# Side-chain edits in a minibinder against a BppU N-terminal domain-containing protein

Target, a bacterial BppU N-terminal domain-containing protein: MSDLKRMRGDTYADEFIIKSPVTGQPINITGYSFKLTVDTNKDPVDDTTNVYSLNGVIVDAANGRVEFSPSDVQADQIGKFYYDVQMLDGSGRKRTIVKAKYEFTQDITKT

Starting binder, 65 residues: EEEEQEEAEPTPENAEAVMQELIALAKKLGAGPDAYLTLVRRKDKNGNIVRVVIYLFYRPRDESQ

Computed backbone of the complex, before any changes:
């Protein structure tokens, strides 16, 4: 899997579409919730190195679509980090559905 | 991390083909209800999709316990 990348300060959404690998179709995520956490450490033992966390906004539950848009303060990062996404399904079961690197690169246009 | 993740550099243009390959791989590996295929689409300020990332997250069968 590739790294997630973002220009420093960008607030544009990443749309996650959650699909079943058995059917290849989106799953219905009605009643689910999602949390994305960025950390400097791949396997942190606690939250002390968290850079930020944010909740996903479900934009199309029937088609498995959730968006993550950091604030400009959250996205004010430069460097290589790690992130995961935790899904809480409708029965209360928590699962990690993504764990990867997250790179924030220096912008050129500052205005 | 114990889960196997397929590393790919898909483009918006080839994302469907890459997803079909990952679906076929997941079936070959015996992925079940604990596996997820996640498509990530980055939009620019105009709403154009400028980057995609595809994740296959699954647990080997022996880890399901």
């Amino acid at each position: 899997m590739s790294d997630l990348k973002r220009m420093r300060g960008d607030t544009y959404a990443d749309e996650f579409i959650i699909k079943s690998p058995v059917t290849g179709q989106p799953i219905n995520i009605t009643g689910y919730s999602f949390k994305l956490t960025v950390d400097t450490n791949k396997d942190p033992v606690d939250d002390t190195t968290n850079v930020y966390s944010l909740n996903g906004v479900i934009v199309d539950a029937a088609n498995g679509r959730v968006e993550f848009s950091p604030s400009d303060v959250q996205a004010d990062q430069i460097g290589k980090f790690y992130y995961d996404v935790q899904m809480l399904d409708g029965s209360g079961r928590k699962r990690t559905i993504v764990k990867a690197k997250y790179e924030f690169t220096q912008d050129i246009t500052k205005t | 991390e114990e889960e196997e993740q397929e590393e790919a550099e898909p483009t918006p243009e080839n994302a469907e083909a890459v997803m079909q390959e990952l679906i076929a791989l997941a079936k070959k590996l015996g992925a079940g209800p604990d596996a997820y295929l996640t498509l990530v689409r980055r939009k620019d300020k105009n709403g154009n999709i400028v980057r995609v990332v595809i994740y296959l997250f699954y647990r080997p069968r022996d880890e399901s316990q």

In the starting model, the binder's second strand paired with a target strand through backbone hydrogen bonds from binder L37, L39 and R41 to target K19, I17 and E15. On one side, the binder's helix lay against target K19 and the loop after it. On the other, binder Y36, T38, Y55 and F57 met a largely hydrophobic surface that included target F16, M87, I97 and V98, bordered by target R95.

All structures and binding outcomes here are computer predictions, not measurements. Each step applied its edits together to the current lead, the best binder so far, and was compared with it.

Step 1. E9Q + K45N + V53P was predicted to be strongly deleterious. Binder E9 had hydrogen-bonded to target S2, V53 had rested against the same serine, and K45 had contacted target Y12. The variant had no reliable bound model. Proline lacks a backbone NH and may have disrupted the binder's third strand, although its effect was not separated from the others.

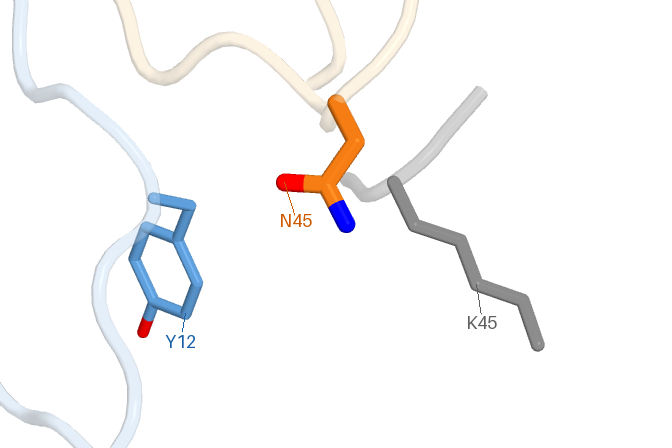
Binder edit K45N near target Y12, with the old side chain in gray, the new one in orange and target residues in blue. Each close-up shows one of several predicted models, with close polar atoms joined by dashes; the discussion ignores those that don't recur across predictions.

Step 2. With M19E + A35S + F57R, predicted affinity rose, and the variant became the current lead. In the binder's helix, E19 kept methionine's contact with target K19 and added a salt bridge. Loop residue S35 sat more closely against target P21. On the third strand, R57 traded phenylalanine's packing on target T96 and I97 for a hydrogen bond to the T96 backbone and contact with target R95. The new polar interactions may have outweighed the repulsion between the two arginines.

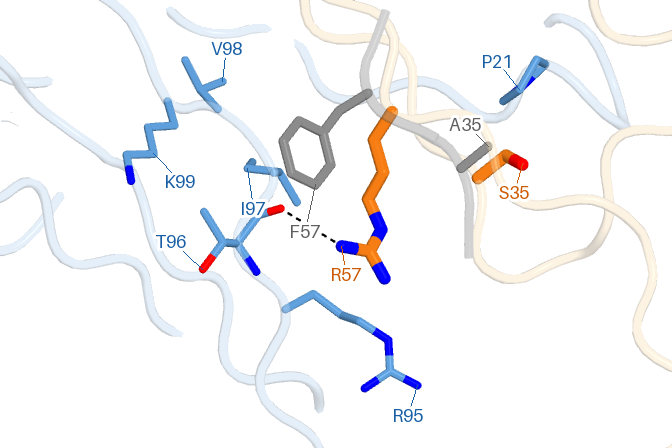
Binder edits F57R and A35S with target P21, R95, T96 and I97.

Step 3. K27Y + R41H + K45Y was expected to reduce affinity and was not kept. Binder H41 preserved the backbone pairing with target E15 and touched target I17, but lost arginine's salt bridge to E15. Y27 in the helix gave up lysine's contact with target P21, while Y45 only grazed target Y12. None of the three rings appeared to gain much in exchange, but which edit mattered was unclear.

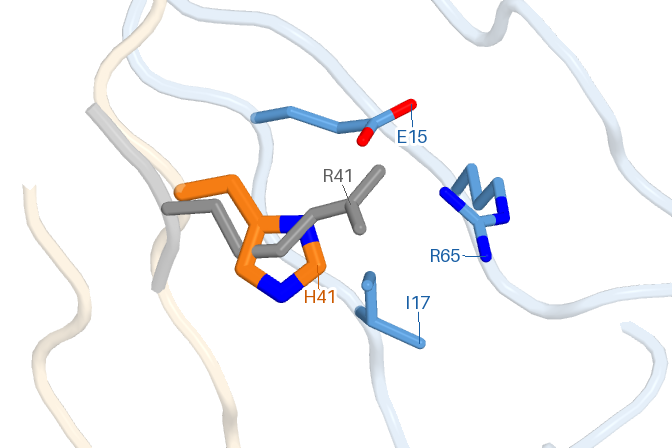
Binder edit R41H with target E15, I17 and R65.

Step 4. Predicted affinity fell sharply with P33Y + L39F + K45E. Binder L39 had sat in the middle of the paired strand, its backbone and side chain both engaging target I17. P33 had only brushed target V22, and K45 had lain against target Y12. No dependable complex emerged, so crowding by the larger F39 and loss of loop rigidity at position 33 remained conjectures.

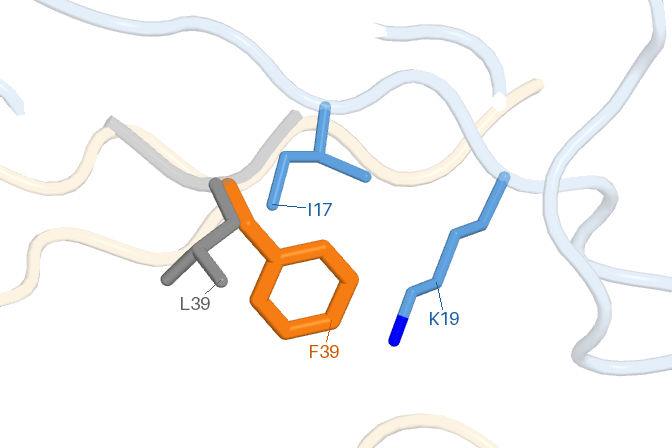
Binder edit L39F with target I17 and K19.

Step 5. I23L + Y36F + L39I was predicted to be beneficial and became the current lead. Binder F36 retained tyrosine's contacts with target I27, M87 and I97 and added target I18 and R95. Removing the hydroxyl may have let the ring settle into this mostly nonpolar patch. I39, a β-branched residue well suited to strands, kept its hold on target I17 and also reached target K19. In the helix, L23 stayed on target P21 and exchanged target G24 for K19.

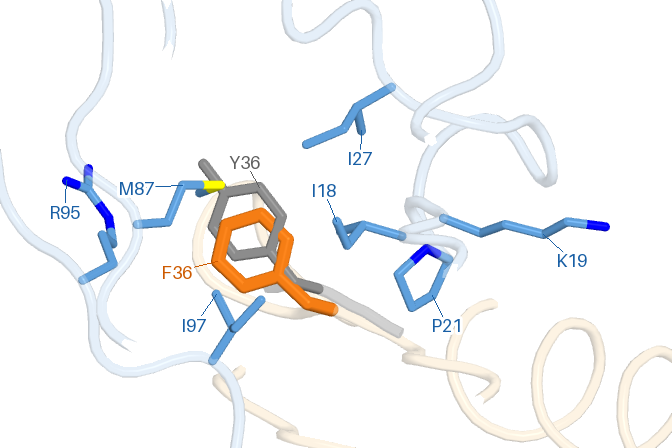
Binder edit Y36F with target I18, I27, M87, R95 and I97.

Step 6. E19R + Q20S + F36T was expected to hurt badly. The variant could not be placed on the target with confidence. Binder R19 put a positive charge where glutamate had paired with target K19, and T36 was much smaller than the ring that had spanned the patch around target M87. Either was a plausible cause, whereas binder Q20 had made only marginal contact with target K19.

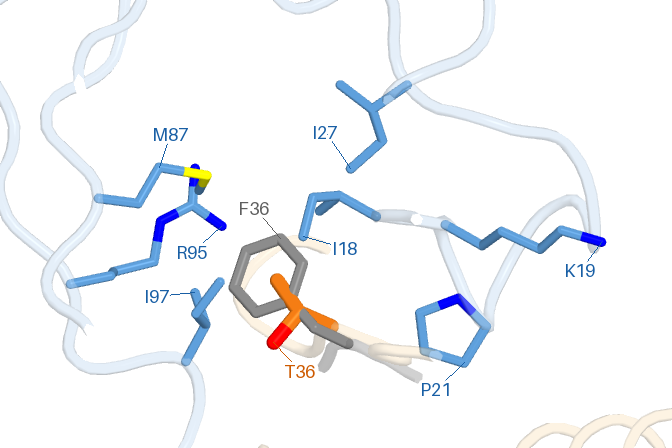
Binder edit F36T with target I18, I27, M87, R95 and I97.

Step 7. For E19D + F36L + R57A, the predicted effect was very harmful. The shorter binder D19 still formed the salt bridge to target K19 but no longer packed against it. L36 kept target I18, M87 and R95 while losing target I27 and I97, and A57 lost the hydrogen bond to the target T96 backbone. Preserving charge at position 19 and hydrophobicity at 36 was apparently not enough when all three side chains shrank.

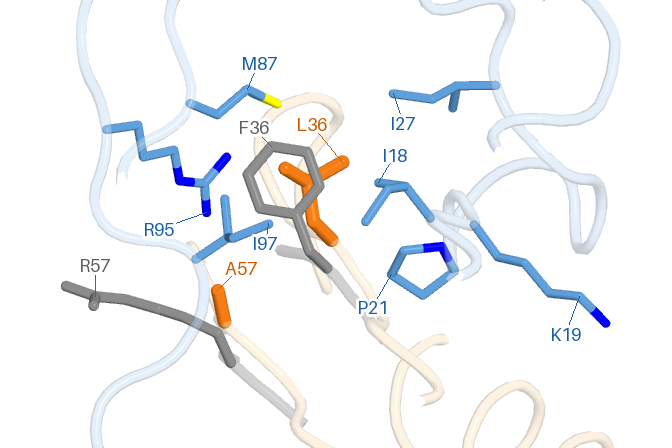
Binder edits F36L and R57A with target I18, I27, M87, R95 and I97.

Step 8. P10V + L37R + R42E caused a large fall in predicted affinity. No credible bound arrangement was obtained. Binder L37 had paired through its backbone with target K19, so arginine there would bring like charges close together. R42 had formed a salt bridge with target D14, which glutamate would tend to repel. Binder P10, in a loop, had made no consistent contact with the target.

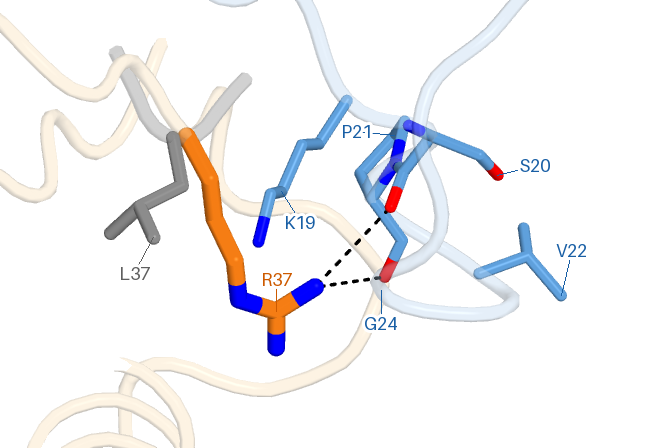
Binder edit L37R with target K19, S20 and P21.

Step 9. A31V + R42Q + R51G was expected to reduce affinity substantially. Binder Q42 hydrogen-bonded to target D14, Y102 and the K5 backbone, but could not form arginine's salt bridge to D14. G51 lost both the hydrogen bond to the target D3 backbone and the contact with target K5, and glycine may also have loosened the binder's third strand. V31 touched target P21 much as alanine had.

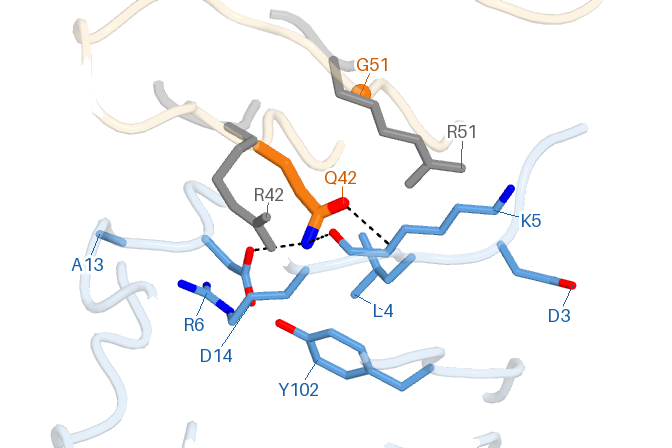
Binder edits R42Q and R51G with target D3, K5, D14 and Y102.

Step 10. Predicted affinity dropped steeply with E9D + R41Y + D44I. Binder Y41 retained the backbone pairing with target E15 and the contact with target I17. Its salt bridge to E15 was gone, although binder K43 formed one instead. I44 took up a contact with target Y12 as binder K45 lost it, and D9 stayed peripheral. These exchanges did not readily explain so large a loss.

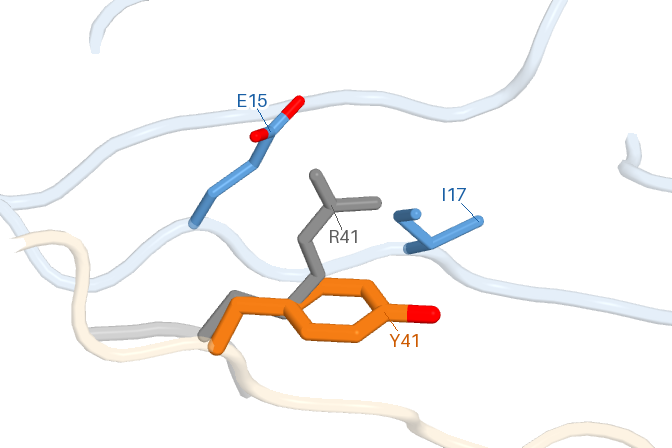
Binder edit R41Y with target E15 and I17.

Step 11. L37F + V40M + L56V was predicted to be highly deleterious. Binder F37 added side-chain contacts with target K19 and P21, and M40 reached target L4 as well as D14 and F16. V56 lost a faint contact with target P21. Meanwhile, binder L23, A26 and I39 lost their contacts with target K19, P21 and I17, respectively. The bulkier strand residues may have gained their contacts by displacing neighbors.

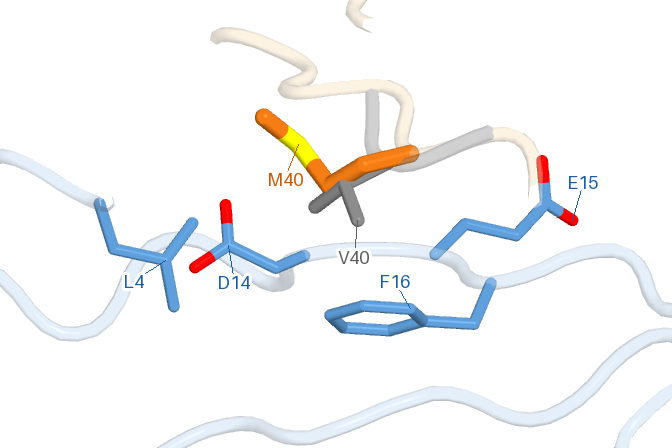
Binder edit V40M with target L4, D14 and F16.

Step 12. K27E + P33E + K43A was predicted to be roughly neutral, and the current lead was retained. Binder K27 had only skimmed target P21 and V22, and K43 target Y12 and A13; neither replacement held a contact. E33 came near target V22 and R95 without forming a salt bridge. These positions appeared tolerant in this design, consistent with their weak engagement.

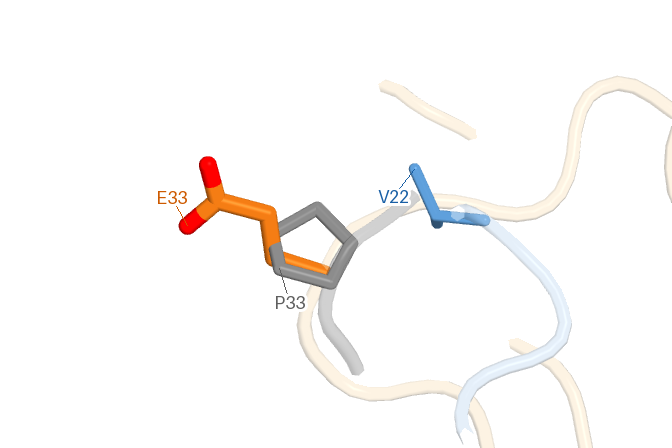
Binder edit P33E with target V22.

Step 13. Q20R + L23M + G32S was expected to hurt and was set aside. In the binder's helix, M23 kept leucine's contacts with target K19 and P21 and added target G24, while R20 lost glutamine's slight contact with K19. Like glycine before it, S32 only grazed target V22. Binder I39 lost its packing on target I17, but the contacts offered no clear explanation.

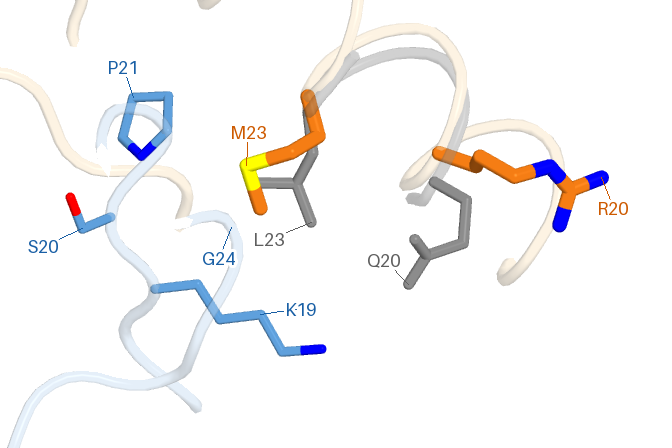
Binder edits L23M and Q20R with target K19, P21 and G24.

Step 14. E6I + V40K + R41K was expected to enhance affinity and became the current lead. Binder K40 lay against target D14 and F16 as valine had. Its long carbon chain and positive tip may suit this mixed acidic and aromatic surface, though it formed no salt bridge. K41 kept the backbone pairing and the target I17 contact but lost the salt bridge to target E15, which was therefore dispensable here. Binder I6 stayed off the target, while nearby E3 gained a salt bridge to target R95 and Q5 a hydrogen bond to the target K99 backbone. The benefit may have been partly indirect.

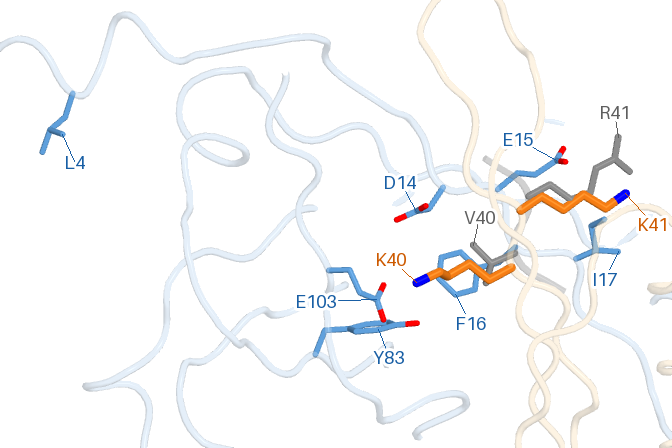
Binder edits R41K and V40K with target D14, E15, F16 and I17.

Step 15. With E3R + F36L + K41E, predicted affinity fell markedly. Binder R3 lost the salt bridge to target R95, and L36 again failed to reach target I27. E41 gained a salt bridge to target R65 but placed a negative charge beside target E15. Farther along the strand, binder K43 lost its backbone pairing with target A13, and R42 its contacts with target Y12 and E103, suggesting that this end had loosened.

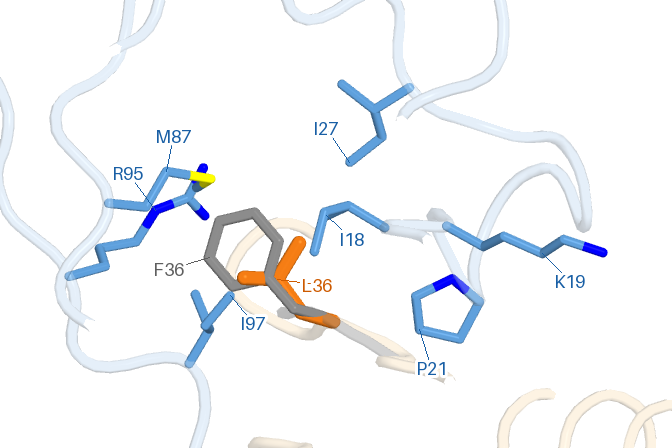
Binder edit F36L with target I27, M87, R95 and I97.

Step 16. L23F + K45R + Y55L was predicted to be severely harmful. No trustworthy complex was modelled. Binder L23 had fitted against target P21 and G24, where a ring might be too bulky. Y55 had hydrogen-bonded to target Y83 and covered target V98 and A100, and leucine cannot supply that side-chain bond. K45R was a conservative edit at a position with little contact with target T11.

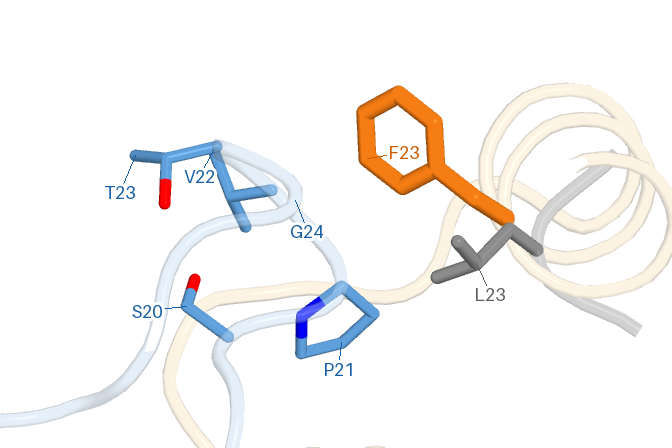
Binder edit L23F with target P21, V22 and G24.

The best design overall came from step 14 and was predicted to bind far better than the starting binder, with a confidently modelled interface. It carried E6I + M19E + I23L + A35S + Y36F + L39I + V40K + R41K + F57R.

Final binder: EEEEQIEAEPTPENAEAVEQELLALAKKLGAGPDSFLTIKKRKDKNGNIVRVVIYLRYRPRDESQ

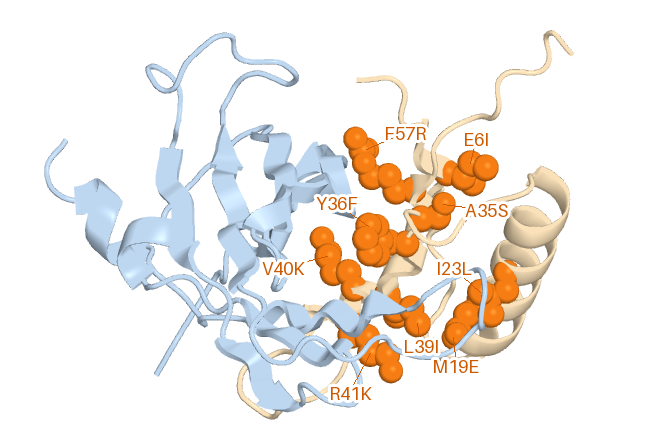
The final complex, with the target in pale blue, the binder in pale orange and side chains that differ from the start as orange spheres.

Because edits came in groups, the preferences at single positions are inferences. The predictions favor a binder that extends the target's sheet, with binder positions 37, 39, 41 and 43 pairing with target K19, I17, E15 and A13. They favor aliphatic side chains at binder 37 and 39, and lysine at 40 and 41. An aromatic ring at binder 36, preferably phenylalanine, covers the patch of target I27, M87 and I97. Binder T38 and Y55 flank target V98, with the tyrosine also bonding to target Y83, and leucine at binder 23 meets target P21.

Around this core, the predictions favor complementary charge: glutamate at binder 19 and 3 for target K19 and R95, and arginine at binder 42 for target D14. Arginine at binder 57 reaches the target T96 backbone. They disfavor designs that shrink binder 36, 55 or 57, put rings at 23, 37, 39 or 41, reverse these charges, or introduce proline or glycine into the third strand.